# Mutating a minibinder against a Clostridium phage tail protein

The target is a phage tail protein from Clostridium, or possibly one domain of it.

Target sequence: MNDIWISTLDRKEVLQFPWLPPQLPSYEQIGSDEEFETFNNGTYLLQGSVNNFGFELTGKLPQKAYAFNKSSFENTDKIISLLIRARRKNFAIRFVSSVNNKEVMNLVMAVGGFAYSYDKVGNVIYTATLKQWKVFE

Starting binder: SDRALFREFREAAAIQNPELVPLLERVRKNPEAYRKFIDAYAEAKRNGLSMEEIVELLAAYVEKLAQ

Computed backbone of the complex, before any changes:
């Protein structure tokens, strides 16, 4: 089974995607040509280069109960809300994906962008940009 | 017809996710599972989903029905 989950880091909100995007994310390096290192007293010797990893999710989410939903369609509005809040308030989320019942991605991500609209049937069409969460001092 | 809908999906599944083909044959032989599959497929088509989307979304449901 293929699945996608997002959550708050404290796991008070844990949401399974009821539909998957046609393309599941893969590990690719984004912005790899420029690297910045942050240094401070002793600490900077322990911090390596910052690599920009991220991906874009484009897909659909249901607004009613279909027999083929992987989770409740009520998760659709909760997923949209979490992504909007994470972008607006700049907090991290956890992104987990599995392929054939094997976890292939489990990352702490920033929401770099999020847009959505509705199709003719009333289901959601979305694009979300997720980027590896960075710690800066 | 039900047979035409089933063949249409099976042909698309054979290209996009061939592991579904033996499961679909099990579904076809079980009247209750077959009815549920046809209803789900027809519903997905009525909601304007593309065949690529339908094959991806129905994969887990076909696995469940084939048990």
């Amino acid at each position: 089974m293929n699945d996608i989950w997002i959550s708050t880091l404290d796991r008070k909100e844990v949401l399974q995607f009821p539909w998957l995007p046609p393309q599941l994310p893969s590990y690719e390096q984004i912005g790899s040509d420029e690297e910045f290192e942050t240094f401070n007293n002793g600490t900077y010797l322990l911090q390596g280069s910052v690599n920009n990893f991220g991906f874009e999710l484009t897909g659909k989410l249901p607004q009613k109960a279909y027999a083929f939903n992987k989770s409740s369609f009520e998760n659709t509005d909760k997923i949209i809300s979490l992504l909007i809040r994470a972008r607006r308030k700049n907090f991290a989320i956890r992104f987990v994906s599995s392929v054939n019942n094997k976890e292939v991605m489990n990352l702490v991500m920033a929401v770099g962008g999020f847009a959505y609209s509705y199709d003719k049937v009333g289901n959601v069409i979305y694009t979300a940009t997720l980027k590896q969460w960075k710690v800066f001092e | 017809s039900d047979r035409a809908l089933f063949r249409e999906f099976r042909e698309a599944a054979a290209i996009q996710n061939p592991e579904l083909v033996p499961l679909l044959e099990r579904v076809r032989k079980n009247p209750e599972a077959y009815r549920k599959f046809i209803d789900a497929y027809a519903e997905a088509k009525r909601n304007g989903l593309s065949m690529e989307e339908i094959v991806e979304l129905l994969a887990a449901y076909v696995e469940k029905l084939a048990q």

All structures and binding effects here are computed predictions, not experimental measurements.

## The binder's loop and helix 3

The first candidate, L49V, changes a binder loop leucine that rests against the target's W19 and F68. With this mutation, the modelled complex seems more loosely bound. No reliable pose emerges, but valine may be too short to reach both rings.

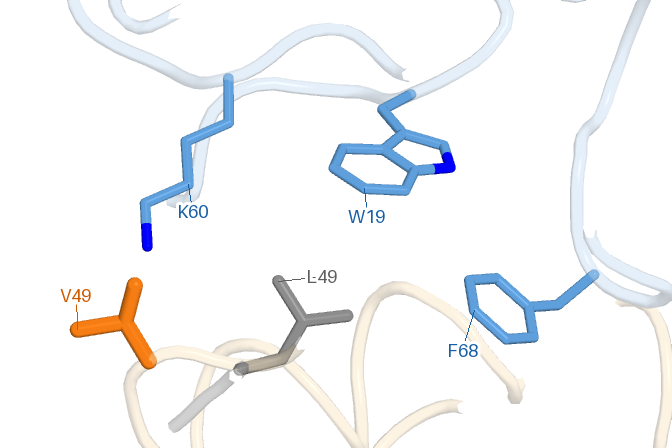
L49V overlaid on the earlier pose, with the old side chain gray, the new one orange, and target residues W19, K60 and F68 blue. Only one of the repeated predictions is pictured each time, with dashes for its possible hydrogen bonds; some don't hold up in repeat predictions, and the text doesn't count them.

Next, L49F changes the same leucine, while A60S replaces a helix 4 alanine touching the target's M1. Their predicted effect on binding is roughly neutral, so the starting design stays. The pose shifts: F49 keeps target W19 but loses F68, S60 hydrogen-bonds to target K70, and binder E56 and Y61 pick up target P22 and F68, respectively. Gains and losses may cancel.

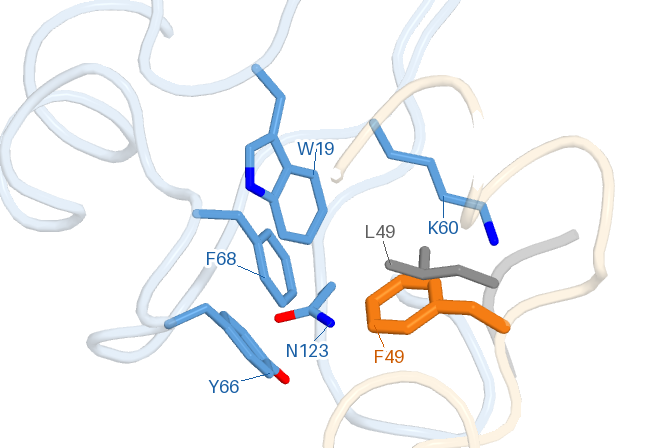
L49F among target residues including W19, Y66 and F68.

A40F enlarges a helix 3 alanine that only grazes the target's A67 and F68. With phenylalanine there, the binder is expected to hold far more loosely. The pose is uncertain, but there is probably no room for a large side chain.

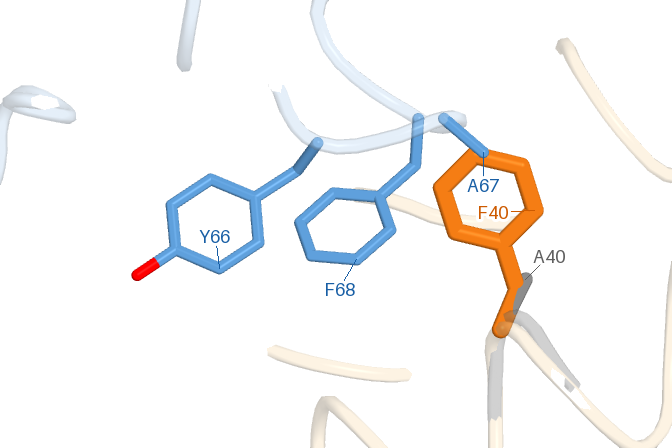
A40F overlaid on the earlier pose, near target Y66, A67 and F68.

N47Y and E53T come together. Binder N47 hydrogen-bonds to target Y66 and lies against it and V121, while binder E53 forms a salt bridge with target K60. The pair is predicted to destabilize the complex. No dependable structure results, and losing either polar interaction could be responsible.

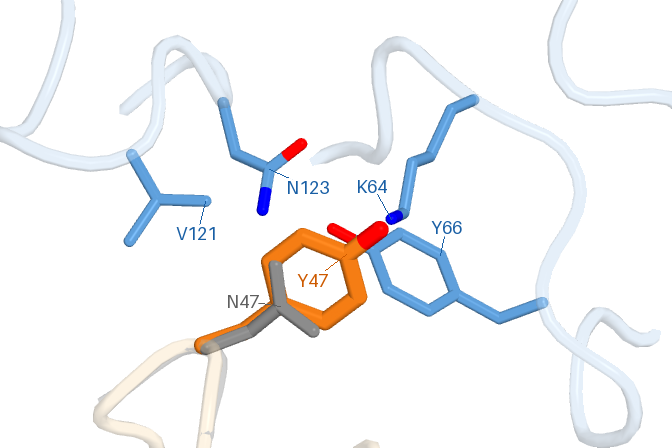
N47Y overlaid on the earlier pose, near target K64, Y66, V121 and N123.

## Helices 3 and 4 along the target's K64–K70 loop

A60D puts an acid in place of the binder alanine touching target M1. With it, the modelled complex seems more tightly bound. D60 forms a salt bridge with target K70, and that pairing of opposite charges likely explains the gain. This becomes the best design so far.

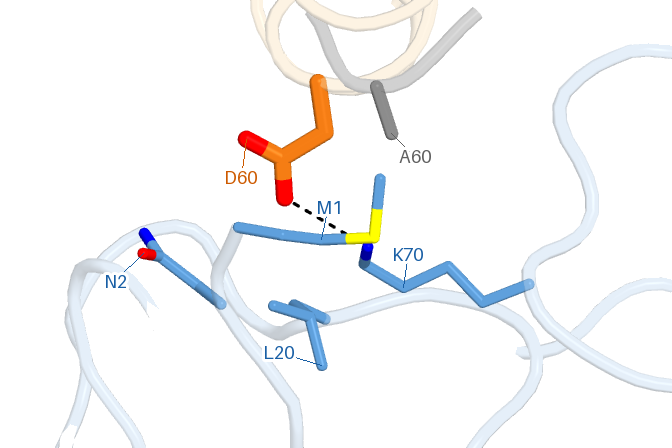
A60D with target M1, N2, L20 and K70.

On that background, E43R and N47Q alter two binder residues lying against target Y66. E43 forms a salt bridge with target K64, while N47 now hydrogen-bonds to that lysine and touches target V121. The computed effect is strongly unfavorable. The pose is unresolved; arginine may repel K64, though the longer glutamine could also fit poorly.

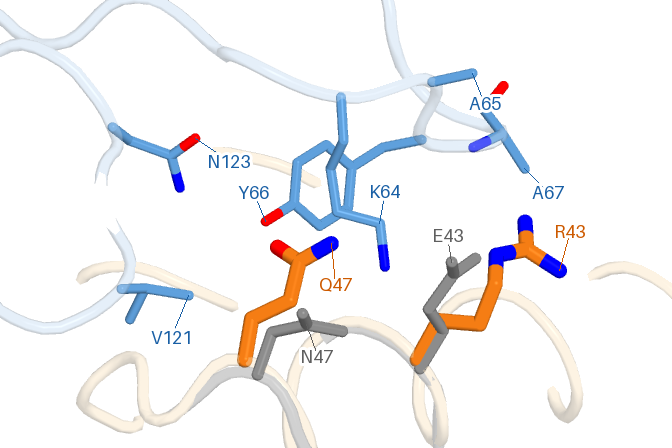
E43R and N47Q overlaid on the earlier pose, near target K64, Y66 and V121.

A40R revisits the alanine beside target A67 and F68, together with E63A at a binder position with no lasting target contact. This candidate is expected to bind far more loosely. It has no reliable pose, but crowding at position 40 would also fit the phenylalanine result. A contribution from E63A cannot be excluded.

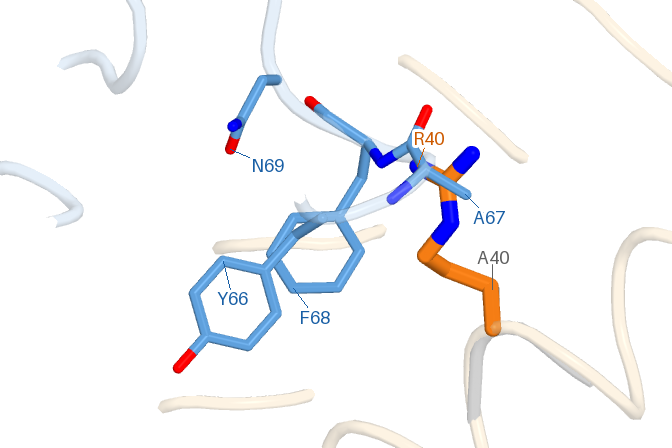
A40R overlaid on the earlier pose, near target Y66, A67, F68 and N69.

Y61L replaces a helix 4 tyrosine that now leans on target A67 and F68. The mutation is predicted to destabilize the complex. Leucine's placement is uncertain, but it probably cannot cover this patch as the longer, flat tyrosine does.

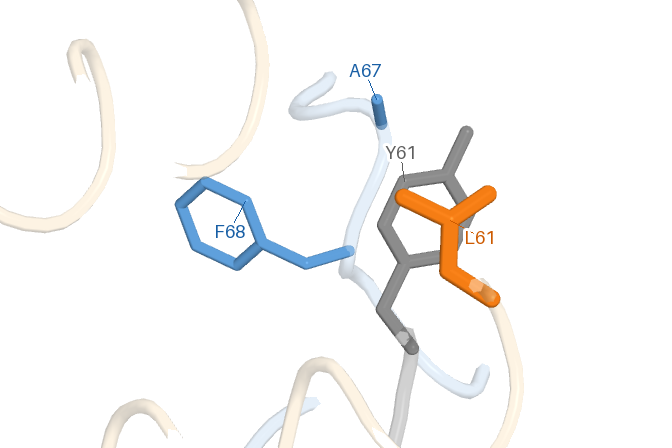
Y61L beside target A67 and F68.

L58D swaps a helix 4 leucine touching target F68 for a charged side chain. The modelled complex seems about as tightly bound, and leucine stays. D58 hardly reaches F68, binder E43 loses target K64 and Y66, and binder E53 nears the like-charged target D119. Binder L49 gains target Y66, but the contacts do not readily explain the tolerance.

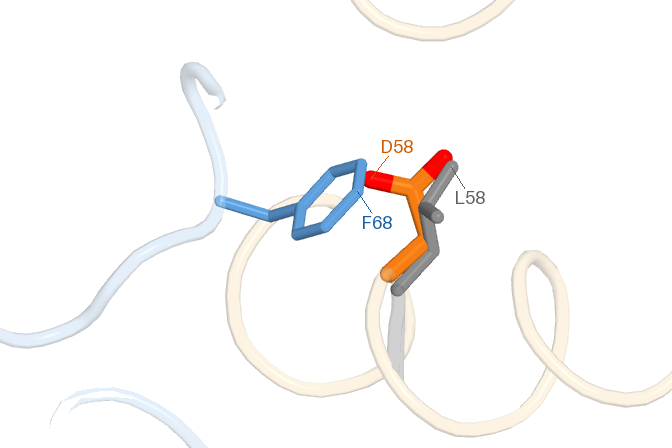
L58D beside target F68.

D60K reverses the charge of the binder aspartate paired with target K70. Its predicted effect on binding is strongly unfavorable. No trustworthy pose is available, but attraction has presumably become repulsion between two lysines.

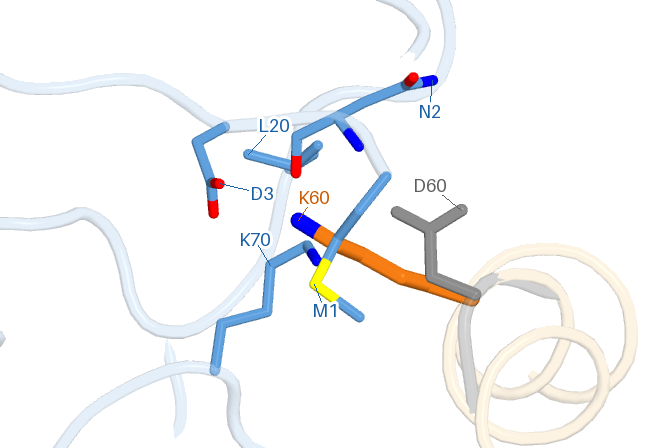
D60K overlaid on the earlier pose, near target M1, D3 and K70.

## Helix 4 and the target's proline pair

E56R changes a binder glutamate resting on target P22. Once arginine is in place, the binder is expected to hold far more tightly. R56 lies along target P21 and P22 and hydrogen-bonds to the backbone of L20. Arginine likely suits this spot because it can span both proline rings and donate a hydrogen bond, which a charged glutamate cannot. E56R joins A60D in the best design so far.

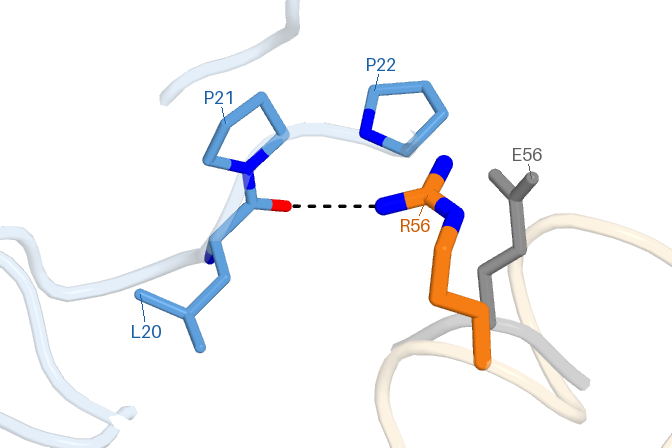
E56R with target L20, P21 and P22.

E53Y and D60E alter two salt-bridging residues: binder E53 pairs with target K60, and binder D60 pairs with target K70 while touching M1. Together they are predicted to destabilize the complex greatly. Yet Y53 touches the target's prolines and hydrogen-bonds to its backbone at L20 and K60, while E60 keeps the K70 bridge and bonds to the backbone of target N2.

The cost may lie in what disappears. The salt bridge to target K60 is gone, binder R56 trades its bond to target L20 for one to P22, and binder N47 and L49 lose target K64 and W19 while finding other partners. Neither mutation can be blamed alone.

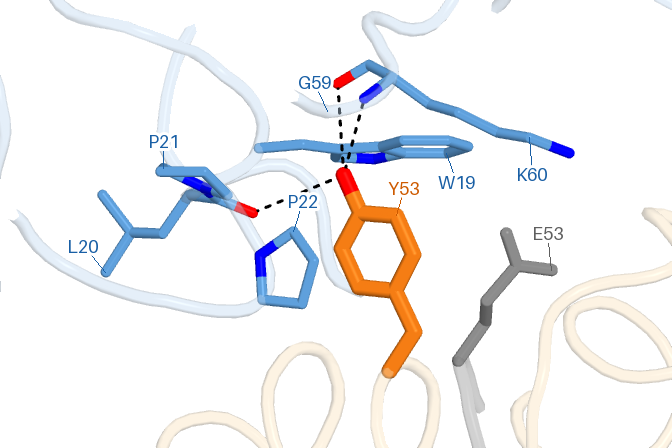
E53Y among target residues including L20, P21, P22 and K60.

## The target's aromatic patch and beyond

N47D changes the binder asparagine that hydrogen-bonds to target K64 and touches Y66, and L58F changes the leucine against target F68. With both, the modelled complex seems more tightly bound. D47 forms a salt bridge with K64, hydrogen-bonds to Y66 and touches target V121. F58 meets F68, and binder L49 regains its contact with that ring. Charge pairing, aromatic packing or both may help, and both mutations are carried forward.

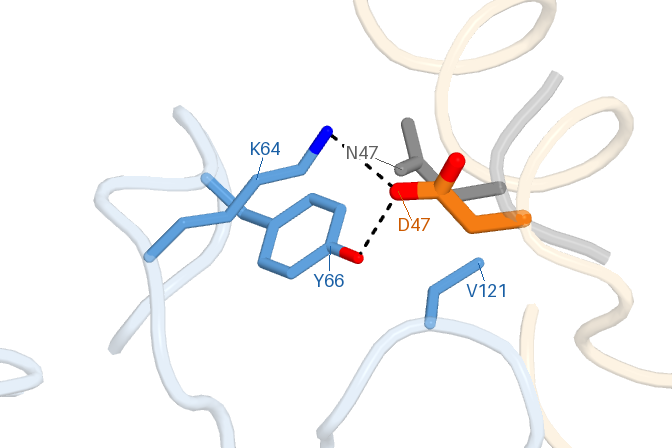
N47D with target K64, Y66 and V121.

L57I reshapes a helix 4 leucine nestled against target W19 and F68. The computed effect is about neutral, so leucine stays. Isoleucine touches the same rings, suggesting that either hydrophobic shape serves. Binder D60 also comes near the like-charged target D3.

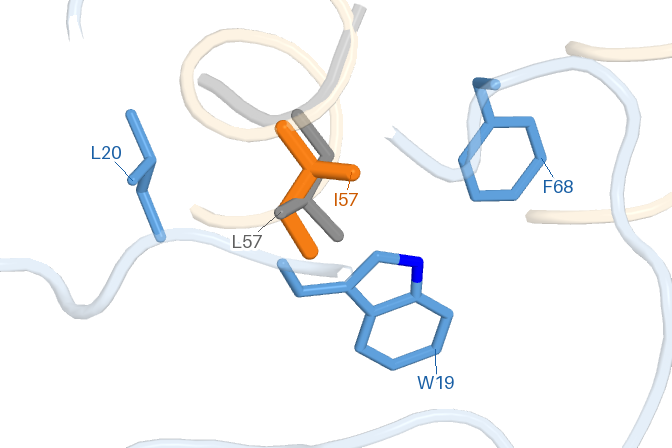
L57I with target W19, L20 and F68.

R3E reverses a charge on the binder's helix 1, at a position with no persistent target contact. The binder is expected to bind much as before, and the mutation is not kept. The glutamate makes no steady contact either, which probably explains the indifference.

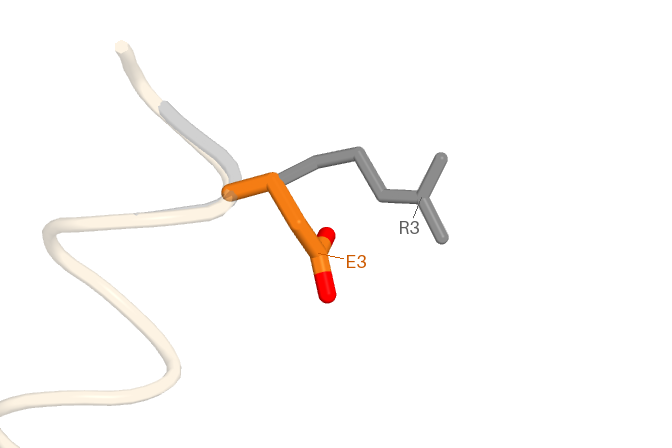
R3E, with no target residue close enough to be drawn.

E53Q neutralizes the binder's partner for target K60, while F58H changes the ring against target F68. The pair is predicted to destabilize the complex. Q53 only brushes K60, whereas H58 still meets F68. The lost salt bridge is a plausible cause, especially as position 58 tolerates aspartate in an earlier candidate, but the more polar histidine may contribute.

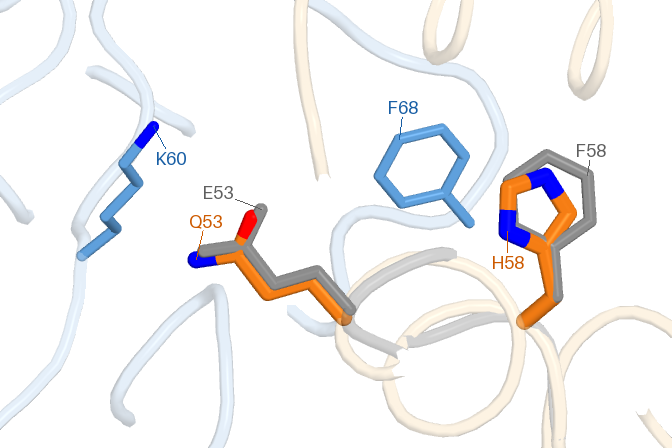
E53Q and F58H with target K60 and F68.

## The interface as a whole

The best design overall carries N47D, E56R, L58F and A60D, and is predicted to bind far more tightly than the start.

Final binder: SDRALFREFREAAAIQNPELVPLLERVRKNPEAYRKFIDAYAEAKRDGLSMEEIVRLFADYVEKLAQ

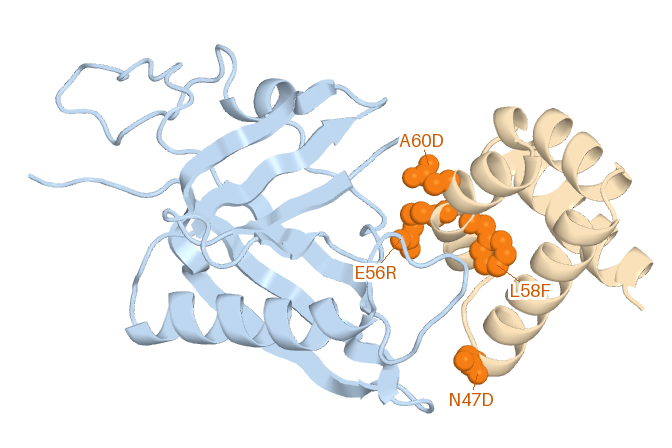
The whole final complex, with the target pale blue, the binder pale orange, and side chains that differ from the start as orange spheres.

The predictions favor a hydrophobic center over the target's W19 and F68. Binder L49 and L57 touch both rings, while A44, F58 and Y61 add cover around F68. Position 57 accepts isoleucine, and the evidence that position 58 needs a ring is weak.

Around that center, they favor acids facing the target's lysines: binder E43 and D47 for K64, binder E53 for K60, and binder D60 for K70. Of these, only position 60 is tested on its own. The target's L20–P22 loop instead favors arginine at binder position 56, which supplies both packing and a hydrogen bond to the backbone.

The predictions argue against bulky residues at binder position 40, smaller ones at 49 and 61, and a positive charge at 60 or, less certainly, 43. Every candidate that gives up E53 also fares worse, although each carries a second mutation.